# An antibody Fv against an anaerobic benzoate catabolism transcriptional regulator

A glutamate on a loop of the target sits among side chains from both domains of the starting antibody Fv. The target is an anaerobic benzoate catabolism transcriptional regulator from Bacillota, possibly a single domain of it. All structures and binding effects here come from computation, not measurement.

Target sequence: MKEKKPINLEIGQNVKQIRENAGLTQERLAELIGLGVKHLSAIECGAVGVSLATLKQLCVLLSVPADAILFGIESSNSEAERSAALQFLTDRLSHLPDADFWATKEILDKLLEVMARSR

Starting design: VH: EVQLVESGGGLVQPGGSLRLSCAASGFSISGPPIHWVRQAPGKGLEWVASIKYNVGVISYADSVKGRFTISADTSKNTAYLQMNSLRAEDTAVYYCARQEWLRLGPTSPRYAPYIAYWGQGTLVTVSS VL: DIQMTQSPSSLSASVGDRVTITCRASQSIGSRLAWYQQKPGKAPKLLIYSASNLLSGVPSRFSGSRSGTDFTLTISSLQPEDFATYYCQQNYNTPLTFGQGTKVEIK

Backbone model:
Amino acid sequence: MKEKKPINLEIGQNVKQIRENAGLTQERLAELIGLGVKHLSAIECGAVGVSLATLKQLCVLLSVPADAILFGIESSNSEAERSAALQFLTDRLSHLPDADFWATKEILDKLLEVMARSR
Amino acid sequence: EVQLVESGGGLVQPGGSLRLSCAASGFSISGPPIHWVRQAPGKGLEWVASIKYNVGVISYADSVKGRFTISADTSKNTAYLQMNSLRAEDTAVYYCARQEWLRLGPTSPRYAPYIAYWGQGTLVTVSS
Amino acid sequence: DIQMTQSPSSLSASVGDRVTITCRASQSIGSRLAWYQQKPGKAPKLLIYSASNLLSGVPSRFSGSRSGTDFTLTISSLQPEDFATYYCQQNYNTPLTFGQGTKVEIK
Repeated sequence: MKEKKPINLEIGQNVKQIRENAGLTQERLAELIGLGVKHLSAIECGAVGVSLATLKQLCVLLSVPADAILFGIESSNSEAERSAALQFLTDRLSHLPDADFWATKEILDKLLEVMARSR
Repeated sequence: EVQLVESGGGLVQPGGSLRLSCAASGFSISGPPIHWVRQAPGKGLEWVASIKYNVGVISYADSVKGRFTISADTSKNTAYLQMNSLRAEDTAVYYCARQEWLRLGPTSPRYAPYIAYWGQGTLVTVSS
Repeated sequence: DIQMTQSPSSLSASVGDRVTITCRASQSIGSRLAWYQQKPGKAPKLLIYSASNLLSGVPSRFSGSRSGTDFTLTISSLQPEDFATYYCQQNYNTPLTFGQGTKVEIK
């Protein structure tokens, strides 16, 4: 896995949140700004950085100030709580030895499958 | 200066149609989300519809779905609310409003969107 | 849909009084709440956004706070120009919804 720069992770998450706030899919936003869907997905997950050209396009298209993309938008309490819990779990998982990580992932996959069936 | 001016209100019979206009100045109508909010006489505020022109996203309140259509004409810098199959309960002052991204404080660089600019309103009366 | 329950529906107060208006959301909305002031025959005016942030130019006697799904607008010392109707509005999901309003009248 490529090491992702912290700034790209932060801005990527902000782009994702702003896109979802606008009611857009990745496919639709990518179409509107003239990017490939894989490129937009890579931006949102922090695998690549947002160019200044793309930043300007997003500001104009979505009518958002650049600071909203750079620093983020307000989240709900339940969204903020969920996001913090996810970050905590991710941090704990990232520090596991490989064998423990894969074992934990398999247990989580089975748990989530069971929960999906009971709904 | 940012301004929104509604027009097109008036008296109309039940079952009739009316088109409201919202002329914008000081900004492009295509940029920010534009909302219609109404207020029946002596009553509270009710959100009706919104349009995010640049991204093609439109939303309606359930009370008006299928009867009202929100649109915009960027060449005239004007938003519209086409109201069909009007009912007595549609009688209200109709406001056009602009959403704005507001900073969450001097020590926070984060933003959130809120309706901040309102027109003066236009009265629609649905009566026999 | 998110219901906004505002109380009281009306209140009578004197100049100088402390006034408190409450608004409860039917589900968690975080801090995605605005307060509007409306005077007769006028459009609503935004006072507070994100539960507690005063819009530029709004007097400091106005304040907003949040406790869970309960939101409060406080006027610390009521002035003659503050007699109006106040609305909360959730900005979390469409349809955007308002409280029913609180009319603040001269006692």

Numbering runs sequentially along each chain, not by an antibody convention. Binder residues are marked VH or VL, and unmarked residues, such as that glutamate, Glu74, are the target's. Each mutant is built on and compared with the current lead, initially the starting design.

## 1. VL position 32

Asparagine goes in place of VL Arg32, a CDR-L1 residue that lies against Glu74 and forms a salt bridge with it. The substitution is likely a setback, and the current lead stays. Asparagine only grazes Glu74, Ser75 and Ser76, probably lacking the reach and charge to hold the glutamate.

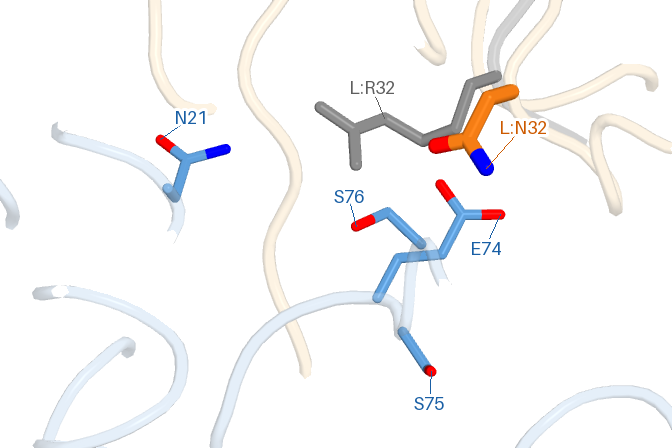
Asparagine in place of VL Arg32, with the old side chain gray, the new one orange, and target Asn21, Glu74, Ser75 and Ser76 blue. Here and below, any dashes link polar atoms that lie close in one sampled model; the text goes by what most predictions agree on, which may be fewer bonds.

## 2. VH position 32

Arginine replaces VH Pro32, which brushes Ser63 from CDR-H1. This binder is predicted to engage the target less tightly than the current lead and is dropped. Arginine is just as marginal a contact, although VH Gly31 gains a backbone hydrogen bond to Ser63. The contacts do not explain the decline; the loop may benefit from proline's rigidity.

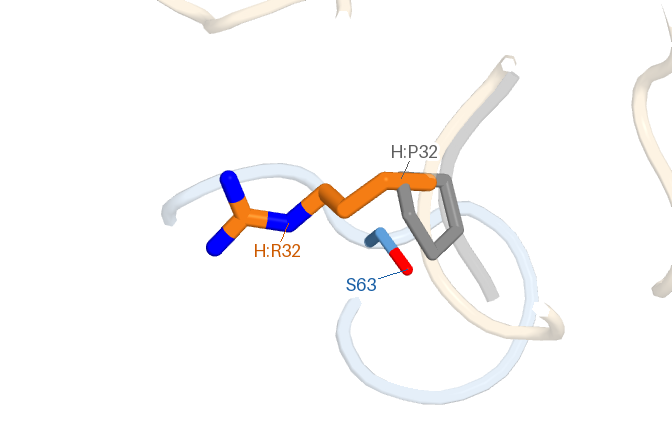
Arginine in place of VH Pro32, beside Ser63.

## 3. VL position 32

Lysine takes the place of VL Arg32, the salt-bridge partner of Glu74. The substitution is predicted to be beneficial for binding, and this mutant becomes the current lead. Lysine rests against Glu74 and Ser76 without the salt bridge, while VH Tyr114 settles against Glu74. Its slimmer tip may keep positive charge near the glutamate while leaving neighbors more room.

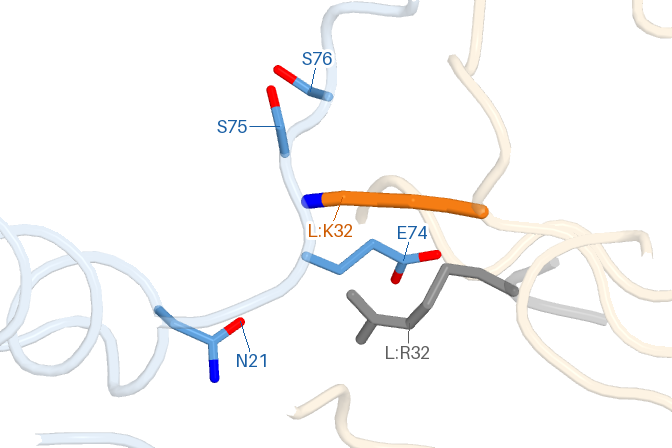
Lysine in place of VL Arg32, with Asn21, Glu74, Ser75 and Ser76.

## 4. VH positions 104 and 110

In CDR-H3, glycine replaces VH Leu104, which leans on Glu74, and lysine replaces VH Arg110, which touches Gly72 and hydrogen-bonds to the backbone of Phe71 and Ile73. Engagement likely fades sharply, so neither is kept.

Glycine makes no lasting contact, and lysine lies along Gly72, Ile73 and Glu74 without the backbone bonds. VH Tyr114 and VL Lys32 lose their packing against Glu74, and VH Lys52 leaves Ala22. New hydrogen bonds from VH Tyr111 to Asp67 and VL Tyr92 to Glu81 do not compensate. A looser grip on the target loop is a plausible cause, but neither substitution can be singled out.

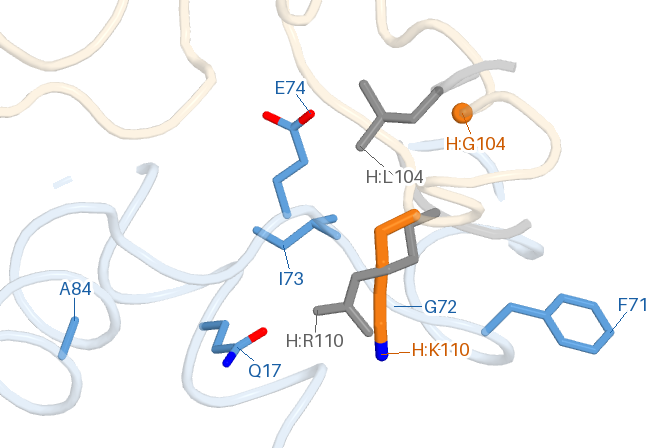
Glycine in place of VH Leu104 and lysine in place of VH Arg110, with target residues including Phe71, Gly72, Ile73 and Glu74.

## 5. VL position 31

Leucine stands in for VL Ser31, a CDR-L1 residue at the fringe of Glu74 and Glu81. The resulting sequence is computed to bind more loosely and is set aside. Leucine only skims Glu74, and VL Lys32 loses its contact with Ser76. A larger, greasy side chain may suit this polar edge poorly and disturb its neighbor.

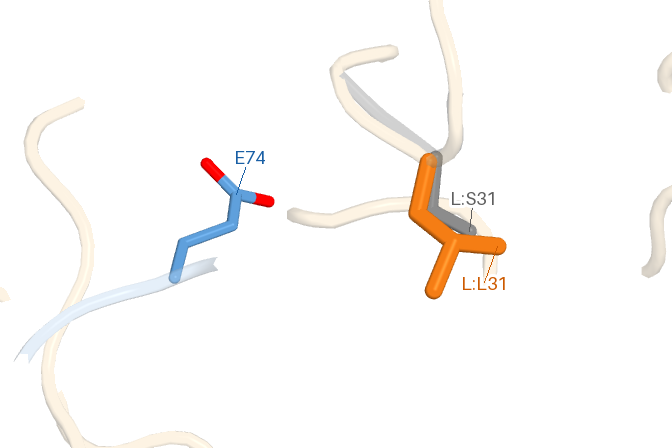
Leucine in place of VL Ser31 near Glu74, with the old binder laid onto the new pose.

## 6. VH positions 52 and 107

Methionine replaces VH Lys52 in CDR-H2, which touches Ala22 and hydrogen-bonds to the backbone of Asn21. Serine replaces VH Thr107 in CDR-H3, which brushes Phe88 and Arg92. The pair is likely an improvement, and both enter the current lead.

Methionine gives up the hydrogen bond and nestles against Ala22 and Leu62, while serine stays peripheral. A flexible nonpolar side chain plausibly suits this hydrophobic patch, though no mutant separates the two substitutions.

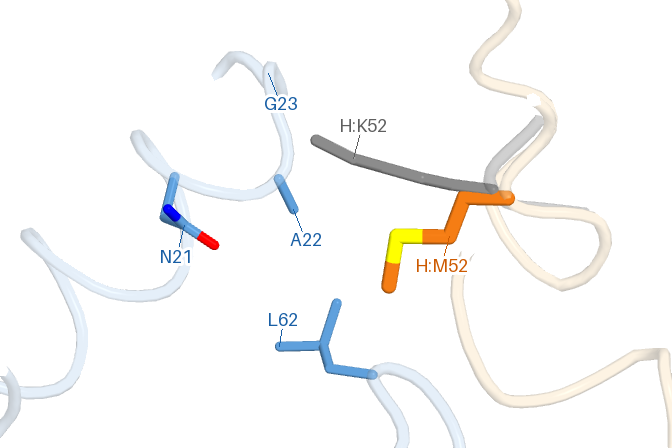
Methionine in place of VH Lys52, with Asn21, Ala22, Gly23 and Leu62.

## 7. VL position 32

Asparagine goes in place of VL Lys32, which rests against Glu74. This binder is predicted to engage the target far less tightly than the current lead, so lysine stays. Asparagine hydrogen-bonds to the backbone of Ser75 but leaves Glu74, and VH Ala112 and VH Tyr114 lose their hold on the glutamate too. As mutant 1 also suggests, a long, positive side chain here seems to support the cluster around Glu74.

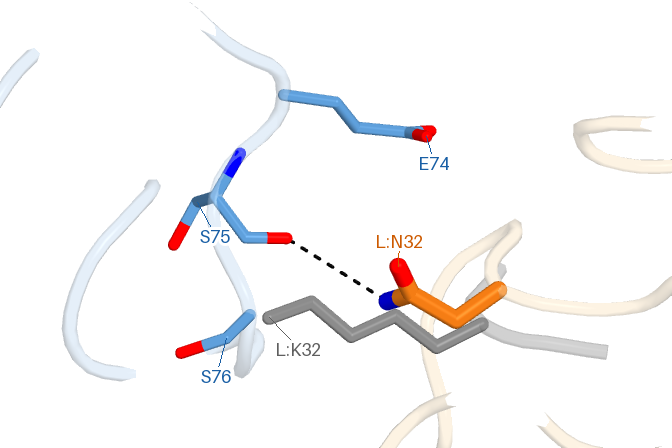
Asparagine in place of VL Lys32, with Glu74, Ser75 and Ser76.

## 8. VH position 55 and VL position 32

Tyrosine replaces VH Val55, which sits among the target's Leu24, Leu32 and Leu61 at the tip of CDR-H2. Histidine replaces VL Lys32, next to Glu74. Together they are predicted to be strongly detrimental to binding, and both are discarded. The complex cannot be modelled reliably, so the new contacts are unknown. Tyrosine may overfill the leucine patch, or histidine, shorter and mostly uncharged, may serve Glu74 poorly.

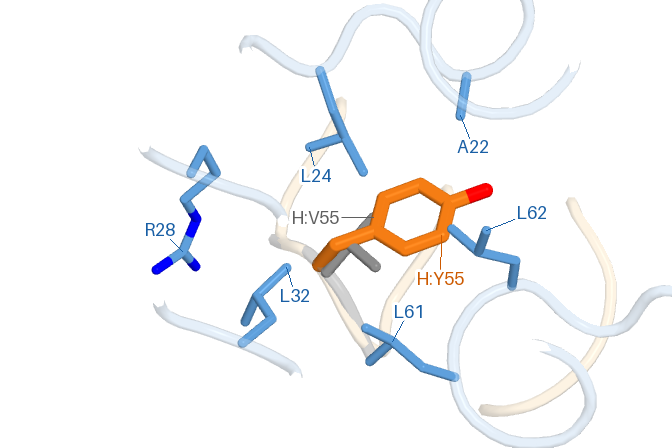
Tyrosine in place of VH Val55, with target residues including Leu24, Leu32 and Leu61.

## 9. VH position 109

Arginine takes the place of VH Pro109, a CDR-H3 residue lying against Phe71 and Phe88. Engagement likely intensifies, and the mutant becomes the current lead. Arginine leaves Phe88 but keeps Phe71, and reaches Asp67 to form a salt bridge. It probably suits this spot because its long stem can lie against the aromatic ring while its charged tip pairs with the acid.

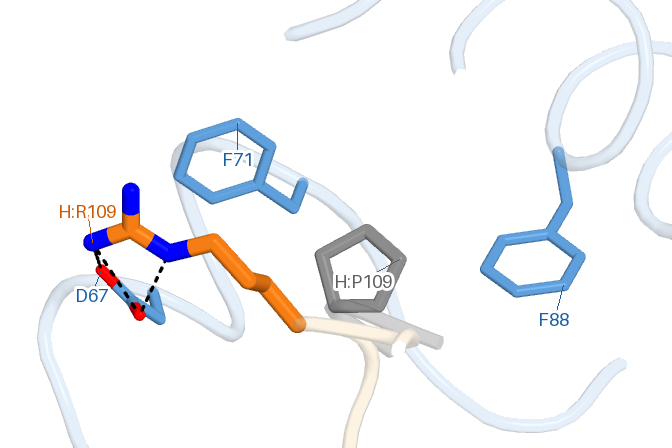
Arginine in place of VH Pro109, with Asp67, Phe71 and Phe88.

## 10. VH positions 101 and 110

Arginine replaces VH Trp101, which covers Val64, Pro65 and Ile73 and hydrogen-bonds to the backbone of Ser63. Tryptophan replaces VH Arg110, which touches Gly72 and bonds to the backbone of Ile73. This sequence is computed to bind far more loosely, and the current lead stands. No dependable binding arrangement emerges. The swap may put charge on a nonpolar surface and a bulky ring where a slender hydrogen-bond donor fits, but their shares are unknown.

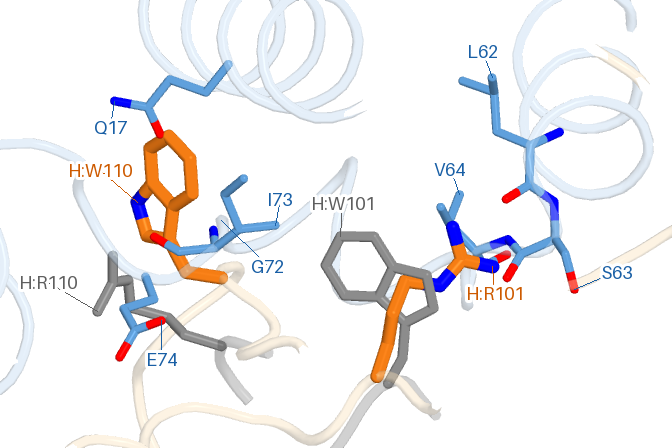
Arginine in place of VH Trp101 and tryptophan in place of VH Arg110, laid onto the earlier design's pose, with target residues including Ser63, Val64, Gly72 and Ile73.

## 11. VH position 53

Proline stands in for VH Tyr53, a CDR-H2 residue with no consistent target contact. The substitution is likely a wash and is not carried forward. Proline also stays clear of the target, while VH Met52 picks up contact with Ala22 and VH Val57 with Leu24. The side chain here appears to matter little to the interface.

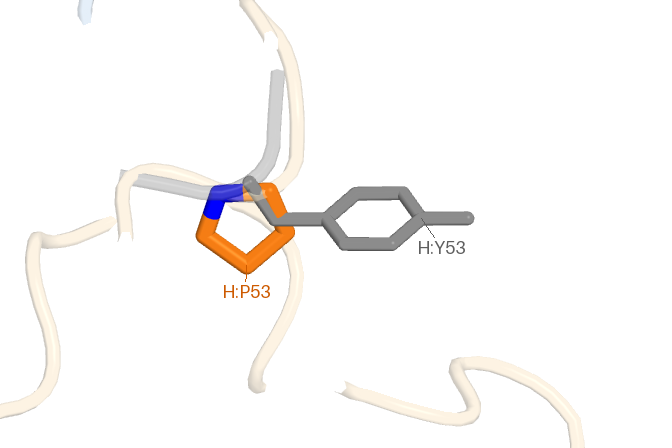
Proline in place of VH Tyr53, with no target residue close enough to draw.

## 12. VL position 31

Aspartate goes in place of VL Ser31, on the margin of Glu74 and Glu81. This binder is expected to engage the target less tightly than the current lead, so serine remains. Aspartate merely grazes Glu74. Nearby glutamates may repel it, but since leucine also fares worse, the position may simply prefer a small, neutral residue.

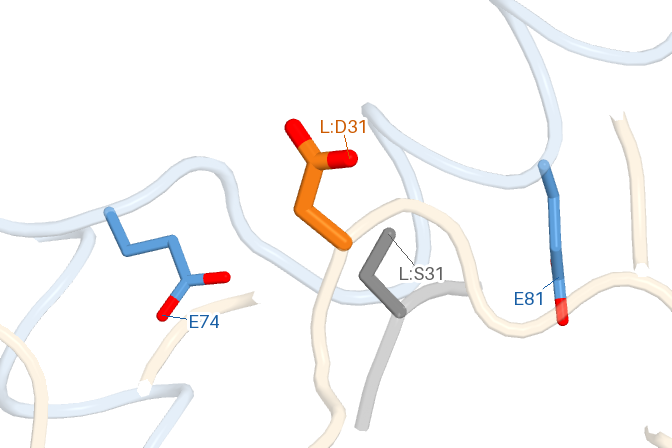
Aspartate in place of VL Ser31, with Glu74 and Glu81.

## 13. VH position 109 and VL position 32

Tryptophan replaces VH Arg109, which touches Phe71 and pairs with Asp67. Threonine replaces VL Lys32, which touches Glu74 and hydrogen-bonds to Ser76. The combination is predicted to be strongly detrimental to binding and is dropped. The modelled complex is too uncertain to show contacts. Each substitution removes a positive charge beside a target acid, a plausible cause that cannot be pinned on either alone.

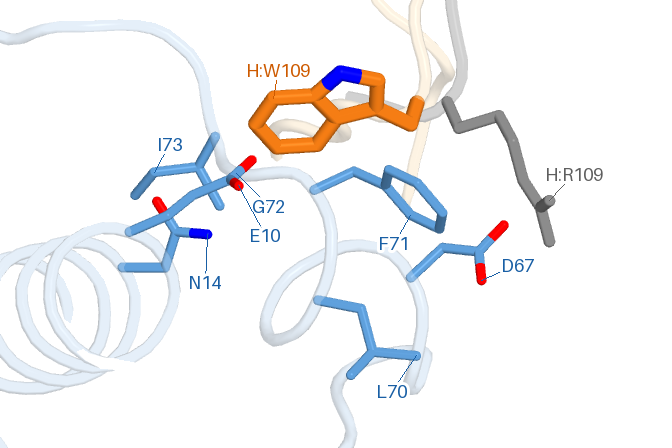
Tryptophan in place of VH Arg109, laid onto the earlier design's pose, with target residues including Asp67, Leu70 and Phe71.

## 14. VH position 112

Histidine takes the place of VH Ala112, which sits against Glu74 in CDR-H3. Engagement likely fades steeply, and alanine is retained. Histidine still touches Glu74, VL Lys32 gains a hydrogen bond to that residue's backbone, and VL Tyr92 meets Ser76. However, VH Tyr114 loses its packing against the glutamate. The ring may crowd this cluster, though the contacts hardly account for so large a decline.

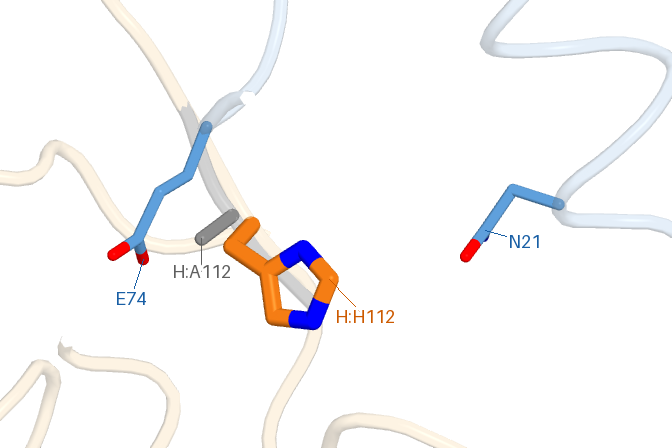
Histidine in place of VH Ala112, with Asn21 and Glu74.

## 15. VL position 92

Serine replaces VL Tyr92, which brushes Ser76 from CDR-L3. The sequence is computed to bind with about the same tightness, and the current lead is unchanged. Serine makes no persistent contact, while VH Val57 comes against Leu24. The tyrosine ring apparently contributes little at this edge.

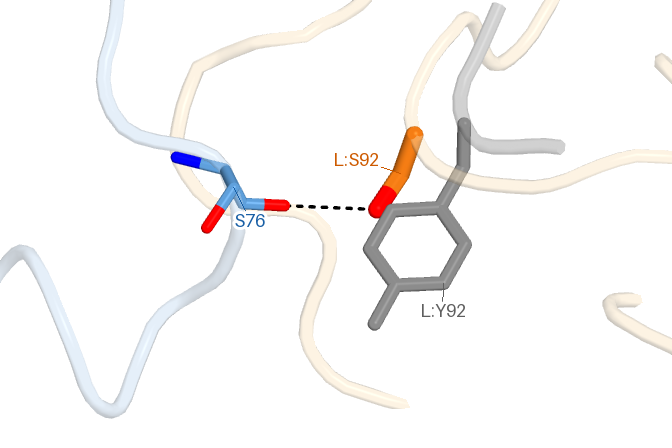
Serine in place of VL Tyr92, near Ser76.

## The best design

The best design is mutant 9, carrying VL Lys32, VH Met52, VH Ser107 and VH Arg109. Its interface is modelled with confidence, and it is predicted to bind far better than the start.

Final design: VH: EVQLVESGGGLVQPGGSLRLSCAASGFSISGPPIHWVRQAPGKGLEWVASIMYNVGVISYADSVKGRFTISADTSKNTAYLQMNSLRAEDTAVYYCARQEWLRLGPSSRRYAPYIAYWGQGTLVTVSS VL: DIQMTQSPSSLSASVGDRVTITCRASQSIGSKLAWYQQKPGKAPKLLIYSASNLLSGVPSRFSGSRSGTDFTLTISSLQPEDFATYYCQQNYNTPLTFGQGTKVEIK

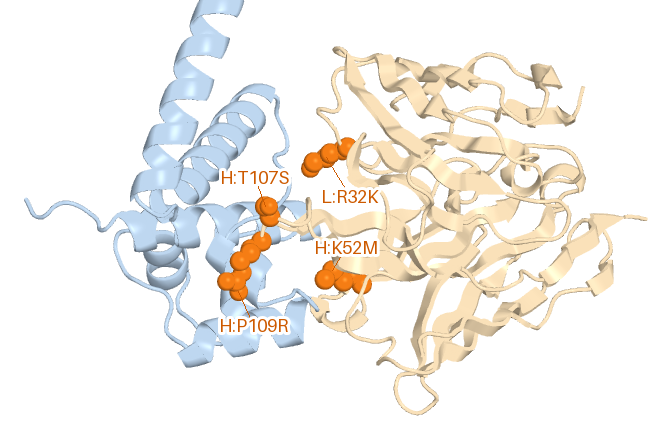
The whole final complex, with the target pale blue, the binder pale orange and side chains that differ from the start as orange spheres.

## What this target wants

The predictions favor a close-fitting cluster around Glu74. VH Tyr114 and VL Ser50 supply hydroxyl hydrogen bonds, and VH Leu104 and a small VH Ala112 lie alongside. VL position 32 does best with a long, positive side chain, lysine ahead of arginine. Positive charge also meets the other acids: VH Arg109 pairs with Asp67, and framework VL Arg66 with Glu81.

CDR-H3 grips the target backbone through VH Trp101, VH Arg110 and VH Tyr111, with the aromatic rings covering the surface around Pro65. In CDR-H2, nonpolar VH Met52 and VH Val55 meet the target's leucines, and VH Asn54 bonds to the backbone of Leu61. Support for these residues comes from modelled contacts and, for some, paired substitutions, so their individual worth is less certain.

The predictions disfavor asparagine at VL position 32, leucine or aspartate at VL position 31, arginine at VH position 32 and histidine at VH position 112. VH position 53 and VL position 92 each tolerate the replacement tried. Mutants that gain a hydrogen bond while loosening the packing around Glu74 are predicted to fare much worse, so that cluster is the part to preserve.